How can one binder suit a surface where greasy side chains lie close to charged ones? That is the problem posed by this site on UPF0250 protein SAMN02949497_4546, from Gammaproteobacteria, whose strands, helix and loops mix aromatic and aliphatic groups with lysine, arginine and acidic residues.

The target sequence is: MSHASPLQFPCEFPIKAFGLDNGGFTQLVAEIARRHAPGLDDEAVTSRPSKGGKYLSVTLLIQAENQAQLDAIYRDLSACAEVVMAL

The binder is a nanobody (VHH) that starts as: QWQLVESGGGLVQAGGSLRLSCTASGFTLSDYITAWYRQTAGNEREWVAFINPYGFINYAKSVKGRFTISRDNAKNTVYLQMNSLKPEDTAVYYCATGDSSDDEINGFKYWGQGTPVTVSS

A model of the two together, with the target as the first chain:
């Protein structure tokens, strides 16, 4: 298993998701993250239009407690049809 | 200096398989996000798959279930195993890495030269 750099928990971990700007994408991404990080406040969720304005880039600043929490967020993001890419 | 070299492309019949490789030199690939893209003539590059430093993996909907990305840190190499290939998978395949530019879906700093893949019917 190529689990790359060891994370030291707890830590602040940024996750970035890209999707089409349909007026609800930021809320959708934040809701997915809150399933596994319920303390994620509004100030930890930021969004910016991409070059050309077609996509929205949403950044989630997760106060991560453990690896399983991050794994679950990424798993749910990858299952979400509206998420084109998650980093 | 940072370099990425793709290999493994070629001609294959529909239903076949190919394994692409992306080997890095000048830096440790596992410290960065590595992504595969593909491009057909006259079109923008299409994201295919990524792996990040923590081992999280995503795929484009069009390839999920058929393609597998993996990383061999000892060889400083990322692979794309492409199974059940279709003619619409015909493209030049690129790997990309480095810090992604903020808010750009294809804003990686370093790109390989590409490896062509042709899937015949």
């Amino acid at each position: 298993m190529s689990h790359a750099s060891p994370l030291q928990f707890p830590c602040e971990f940024p996750i970035k998701a890209f999707g089409l700007d349909n007026g609800g994408f930021t809320q959708l991404v934040a809701e997915i993250a809150r399933r596994h990080a319920p303390g994620l406040d509004d100030e930890a969720v930021t969004s910016r239009p991409s070059k050309g304005g077609k996509y929205l880039s949403v950044t989630l600043l997760i106060q991560a407690e453990n690896q399983a929490q991050l794994d679950a967020i990424y798993r749910d993001l990858s299952a979400c049809a509206e998420v084109v890419m998650a980093l | 200096q940072w370099q990425l070299v793709e290999s493994g492309g070629g001609l294959v019949q529909a239903g076949g398989s190919l394994r692409l490789s992306c080997t890095a030199s000048g830096f440790t690939l596992s410290d960065y996000i590595t992504a595969w893209y593909r491009q057909t003539a006259g079109n923008e590059r299409e994201w295919v798959a990524f792996i990040n430093p923590y081992g999280f993996i995503n795929y484009a909907k069009s390839v999920k279930g058929r393609f597998t990305i993996s990383r061999d840190n000892a060889k400083n190499t990322v692979y794309l195993q492409m199974n059940s290939l279709k003619p619409e998978d015909t493209a030049v395949y690129y790997c990309a890495t480095g810090d992604s530019s903020d808010d750009e879906i294809n804003g990686f700093k370093y790109w390989g030269q590409g490896t062509p893949v042709t899937v015949s019917s």

All structures and binding effects described here are computed, and none is measured. Residues are numbered sequentially along each chain, with no antibody scheme. In each trial a script mutates the parent, meaning the best design so far.

Problem: What does Ile105Pro do in the binder's CDR3 loop?

Solution: It is predicted to be tolerated, ranking about level with the parent, which is kept. Isoleucine lies against target Phe18, Tyr55, Val84 and Met85, while proline reaches only Phe18 and Tyr55. Binder Glu104 gains a contact with target Ser50 and a hydrogen bond to the backbone of target Gly52, which may offset the loss.

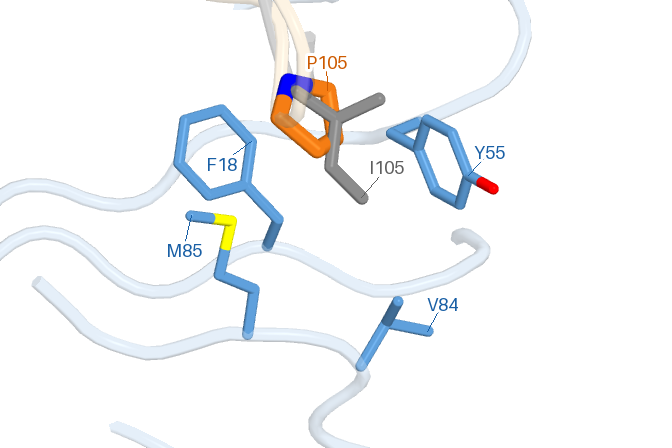
Ile105Pro is shown with the old side chain gray, the new one orange, and target Phe18, Tyr55, Val84 and Met85 blue. Throughout, dashed lines are the polar contacts of just the one model drawn; the description keeps to bonds found in a majority of the models.

Problem: How does Phe56Thr, in CDR2, fare?

Solution: It ranks lower and is dropped. The phenylalanine ring rests on Leu70, Asp71 and Tyr74 of the target helix, whereas the threonine variant cannot be placed reliably. A short, polar side chain probably covers too little of this patch.

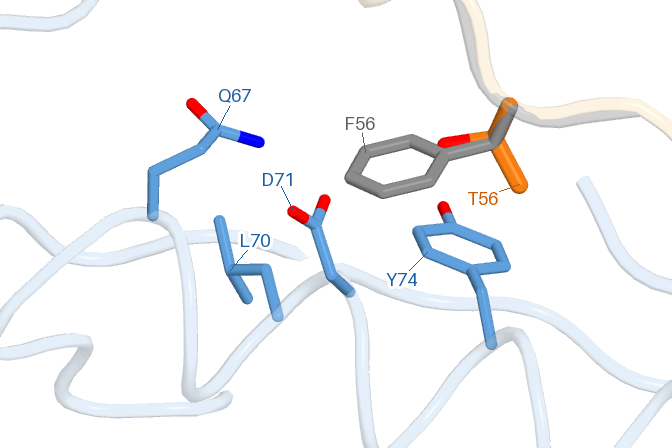
Phe56Thr is laid onto the parent's pose beside target Gln67, Leu70, Asp71 and Tyr74.

Problem: What follows from Gly98Arg in CDR3?

Solution: The variant is predicted to bind more tightly and becomes the parent. Glycine makes no lasting contact, but arginine reaches target Leu87, plausibly using the hydrocarbon stretch of its side chain. The binder also shifts: its Tyr54 meets target Pro14, its Trp47 leaves target Val84 and Met85, and its Asn58 draws back from target Ser78. The benefit may therefore owe something to the new pose.

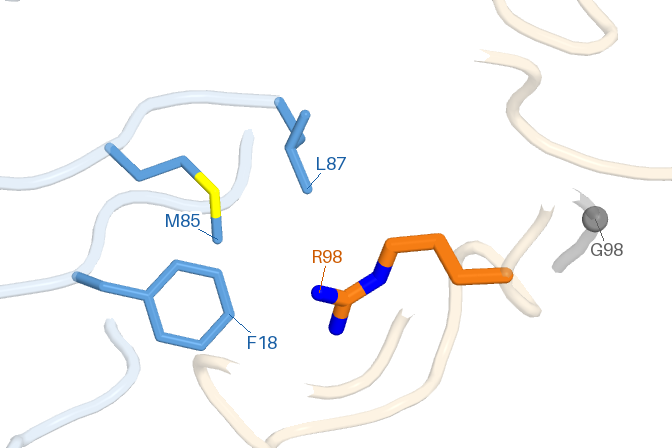
Gly98Arg appears with target Phe18, Met85 and Leu87.

Problem: What is the effect of Phe50Ser in CDR2?

Solution: The ranking is essentially unchanged, so the parent stays. Phenylalanine sits against target Tyr74 and Leu87, while serine only grazes Ala86 and Leu87. Binder Trp47 regains target Met85, and binder Asn58 hydrogen-bonds to the backbone of target Ala86. Binder Tyr54 trades target Pro14 for Pro6, and binder Asp103 loses its hydrogen bond to target Ser57. These gains and losses seem to balance.

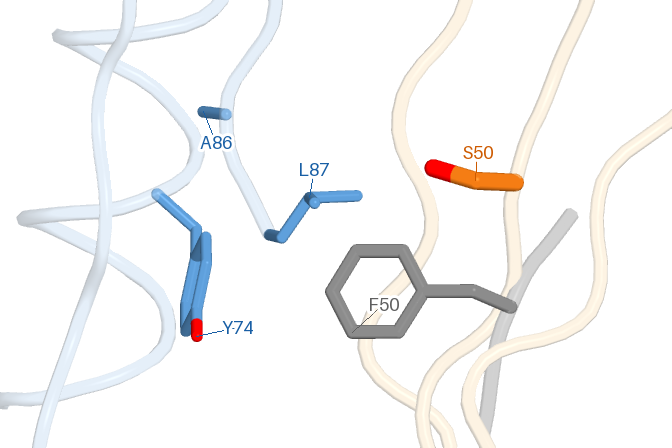
Phe50Ser is drawn with target Tyr74, Ala86 and Leu87.

Problem: How does Phe56Leu in CDR2 compare with the parent?

Solution: It is predicted to bind more weakly and is set aside. Leucine keeps the ring's contacts with target Phe13, Leu70 and Tyr74 but misses Asp71. Binder Tyr54 loses target Pro14, and binder Lys64 comes near the like charge of target Arg75. Hydrophobicity alone appears to be a poor substitute for a broad, flat ring.

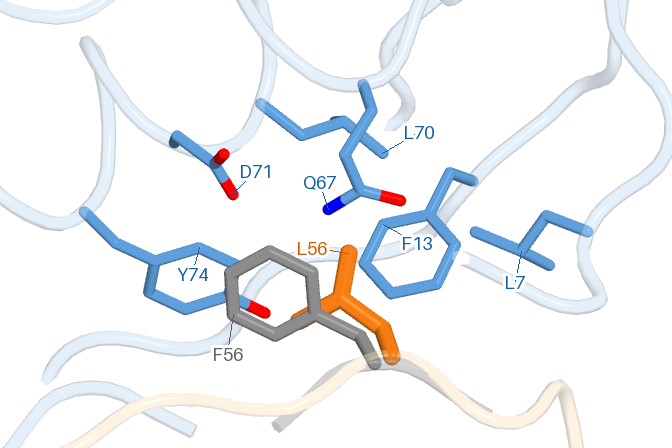
Phe56Leu is shown among target Phe13, Leu70, Asp71 and Tyr74.

Problem: What happens with Asp103Gly in CDR3?

Solution: This mutation is predicted to be severely damaging and is discarded. Aspartate forms salt bridges with target Lys16 and Arg48 and a hydrogen bond with target Ser57. With glycine, no dependable binding pose emerges, suggesting that the carboxylate anchors the loop on these basic strands.

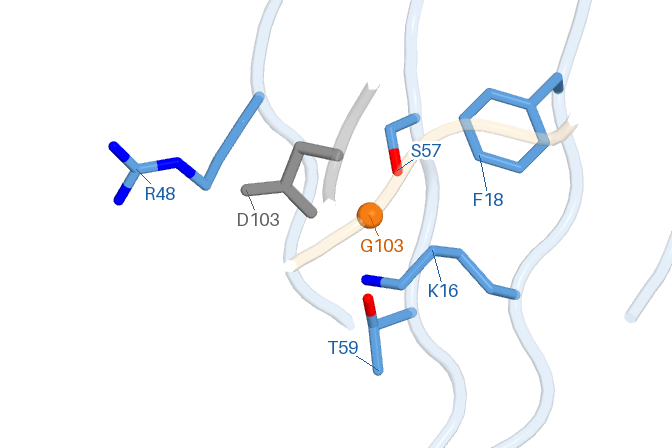
Asp103Gly is overlaid on the parent's pose near target Lys16, Arg48 and Ser57.

Problem: Where does Asp102Ser, next door in CDR3, rank?

Solution: It ranks higher and is carried forward alongside Gly98Arg. Binder Asp102 has a salt bridge to target Lys16 in the starting design, but in the parent it only brushes Lys16 and Phe18, as does serine. Binder Ile105 gains a contact with target Lys51. Shedding a poorly paired charge may help, though the local contacts do not explain the gain.

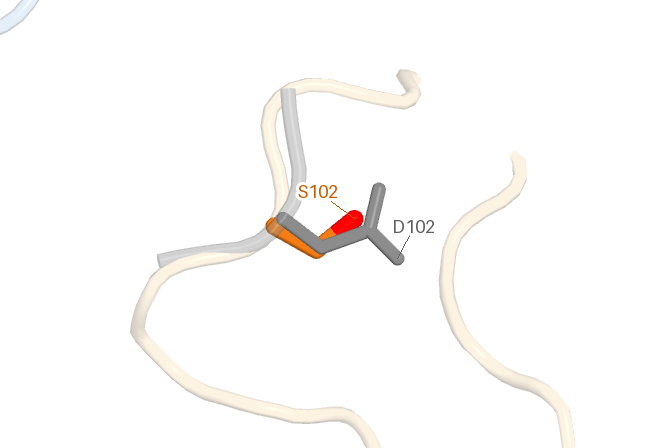
Asp102Ser is shown with no target residue near enough to draw.

Problem: What does Phe108Arg do in CDR3?

Solution: The variant ranks far lower, and the parent stands. Phenylalanine leans on target Leu87, while the arginine variant has no trustworthy placement. A charged group is probably ill suited to this nonpolar contact.

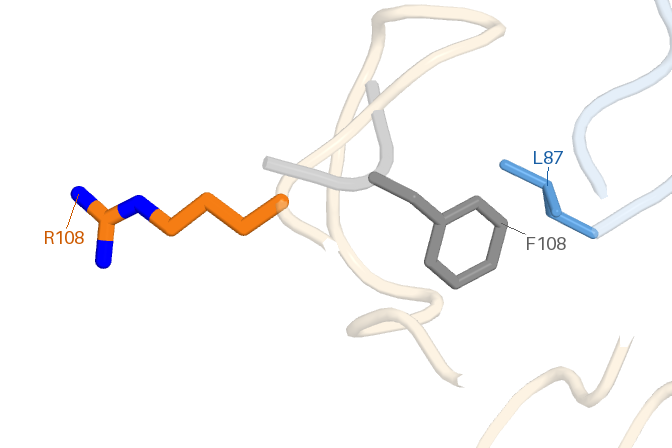
Phe108Arg appears beside target Leu87.

Problem: How does the design respond to Asn58Phe in CDR2?

Solution: It is predicted to bind much more weakly, so asparagine stays. Asparagine only skims target Tyr74 and Ser78, whereas phenylalanine presses against Tyr74, Leu77, Ser78 and Ala86. Binder Phe50 and Ile105 also gain target Met85, although binder Tyr54 loses target Pro14. The contacts do not account for so large a drop, and they show that added packing need not improve a design.

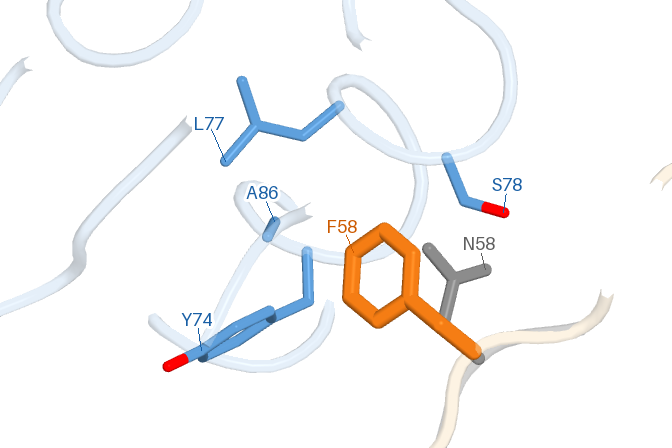
Asn58Phe is shown with the parent laid onto the new pose, near target Tyr74, Leu77, Ser78 and Ala86.

Problem: What comes of Pro53Tyr in CDR2?

Solution: It is predicted to be strongly damaging and is not kept. Neither residue makes a stable contact with the target, so the interface offers no direct explanation. Proline restricts the backbone and may hold the loop in a shape that presents binder Tyr54 and Phe56.

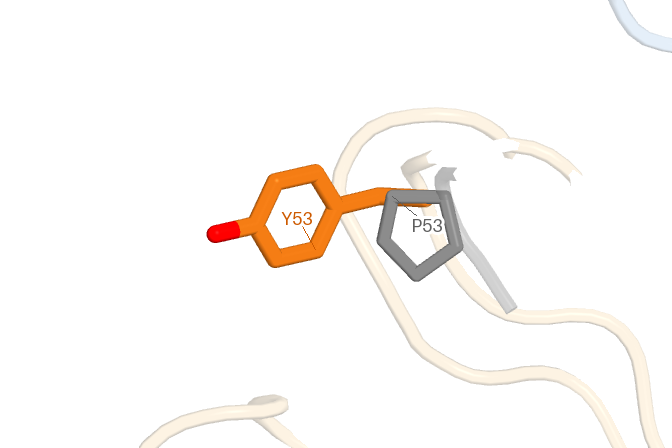
Pro53Tyr is drawn without target residues, as none lies close enough.

Problem: How does Ile105Pro in CDR3 fare on the present parent?

Solution: This time it ranks far lower and is rejected. Isoleucine now touches target Phe18, Lys51, Tyr55 and Val84, and its backbone hydrogen-bonds to target Ser50. The proline variant finds no convincing pose. Proline lacks a backbone NH and stiffens the chain, which may matter more now than in the starting design, where that hydrogen bond is absent and the mutation is tolerated.

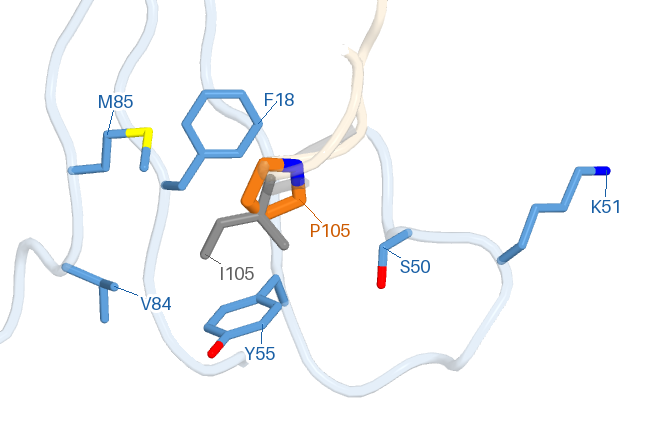
Ile105Pro is shown with target Phe18, Ser50, Lys51, Tyr55 and Val84.

Problem: What is the result of Asp103Trp in CDR3?

Solution: Much weaker binding is predicted, and the parent is retained. Aspartate pairs with target Lys16, lies against Arg48, and hydrogen-bonds to Ser57 and, through its own backbone, to Ser50. With tryptophan, the binder's position becomes uncertain. The bulky, neutral ring cannot make the salt bridge and may not fit.

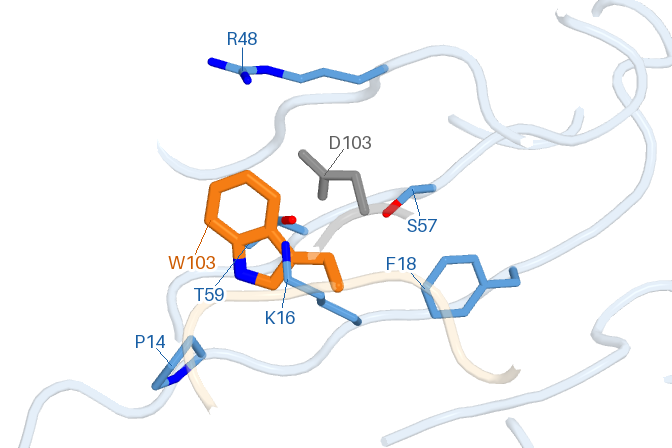
Asp103Trp is laid onto the parent's pose among target Lys16, Phe18, Arg48 and Ser57.

Problem: What does Asp103Asn do at the same position?

Solution: It ranks lower, so aspartate remains. Asparagine preserves the contacts with target Arg48, Ser50 and Ser57, but the salt bridge to target Lys16 becomes a hydrogen bond. Contact with target Lys51 also passes from binder Ile105 to Glu104. Since the amide nearly matches aspartate in shape, the loss points to a role for charge. Its retained contacts may explain why it costs less than glycine or tryptophan.

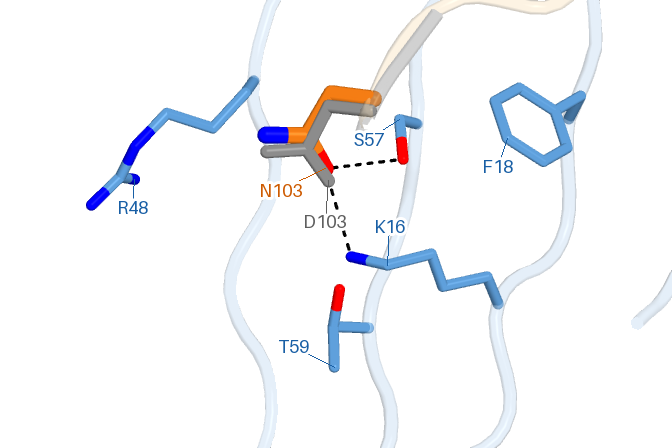
Asp103Asn appears with target Lys16, Arg48 and Ser57.

Problem: Where does Phe56Asn in CDR2 rank?

Solution: It ranks far lower and is dropped. Phenylalanine contacts target Phe13, Leu70 and Tyr74, while asparagine loses Leu70 and hydrogen-bonds to target Gln67. Binder Asn58 gains a hydrogen bond to target Ser78, and binder Ile105 loses target Lys51. The new polar bonds apparently cannot repay the loss of a ring in this largely nonpolar patch.

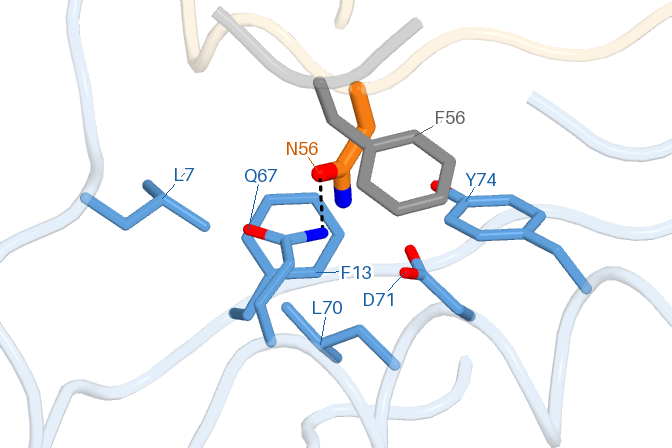
Phe56Asn is drawn with target Phe13, Gln67, Leu70 and Tyr74.

Problem: What follows from Arg98Leu in CDR3?

Solution: The mutation is predicted to be highly damaging, and arginine is kept. Arginine lies against target Leu87, but the leucine variant cannot be positioned with confidence. A nonpolar side chain is seemingly not enough, so arginine's reach, flexibility or charge may matter.

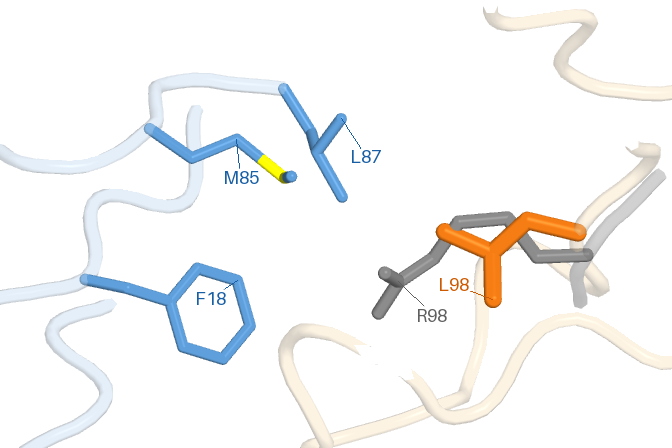
Arg98Leu is shown near target Phe18, Met85 and Leu87.

Problem: How does Phe56Tyr in CDR2 compare with the parent?

Solution: It is predicted to be advantageous, and the variant becomes the parent. Tyrosine keeps the ring's contacts with target Phe13, Leu70 and Tyr74, adds Leu7, and hydrogen-bonds to Asp71. The likely benefit is that its hydroxyl finds a polar partner while the aromatic packing is preserved.

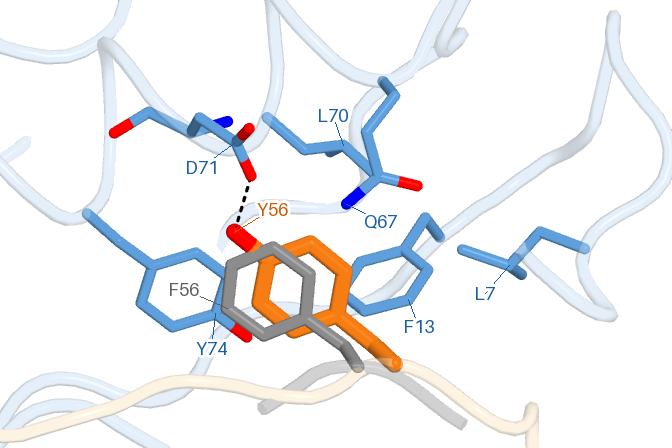
Phe56Tyr appears among target Leu7, Phe13, Leu70, Asp71 and Tyr74.

Problem: What happens with Tyr56Gly in CDR2?

Solution: The variant is predicted to bind far more weakly and is discarded. Tyrosine's hydrogen bond to target Asp71 and its contacts with Leu7, Leu70 and Tyr74 vanish, leaving only a faint touch on Phe13. As with threonine, leucine and asparagine, the result suggests that this patch prefers an aromatic ring.

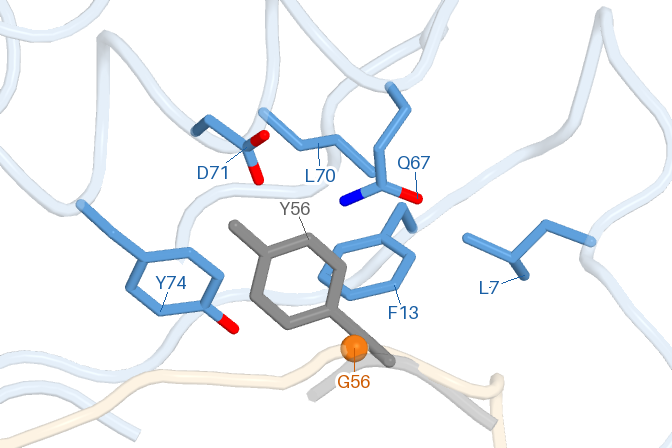
Tyr56Gly is drawn with target Leu7, Phe13, Leu70, Asp71 and Tyr74.

The best design overall carries Phe56Tyr/Gly98Arg/Asp102Ser. It ranks far higher than the starting design, and its interface is predicted with moderate confidence.

Its sequence is: QWQLVESGGGLVQAGGSLRLSCTASGFTLSDYITAWYRQTAGNEREWVAFINPYGYINYAKSVKGRFTISRDNAKNTVYLQMNSLKPEDTAVYYCATRDSSSDEINGFKYWGQGTPVTVSS

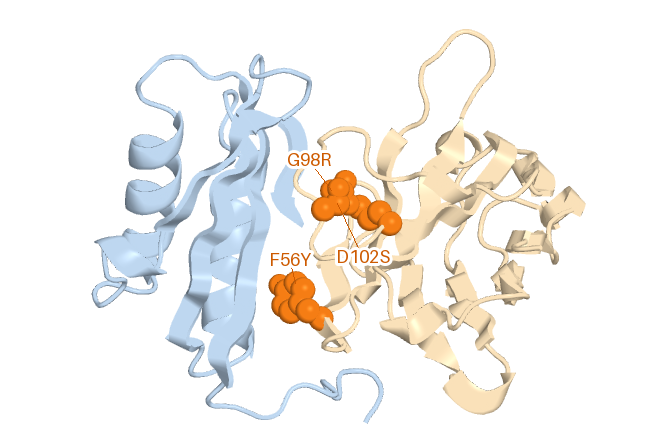
The whole final complex is shown with the target pale blue, the binder pale orange, and side chains that differ from the start as orange spheres.

The predictions favor a binder that meets each part of this site with matching chemistry. Binder position 56 does best with an aromatic ring against target Phe13, Leu70 and Tyr74, especially tyrosine, which also bonds to Asp71. Binder position 103 favors a small, negatively charged aspartate facing target Lys16, Arg48 and Ser57. Target Leu87 is surrounded by binder Ile33, Phe50, Arg98 and Phe108, with arginine preferred at 98 and phenylalanine at 108, while position 50 tolerates serine in the parent where it is tried. Binder Ile105 supplies nonpolar contact around target Phe18 and Tyr55, and serine is favored over aspartate at binder position 102.

The predictions argue against removing the binder's ring at 56 or its charge at 103, and against leucine at 98, arginine at 108, phenylalanine at 58 or tyrosine in place of Pro53. They also disfavor proline at 105 once the backbone there bonds to target Ser50, so a mutation tolerated in one parent needs checking again in the next.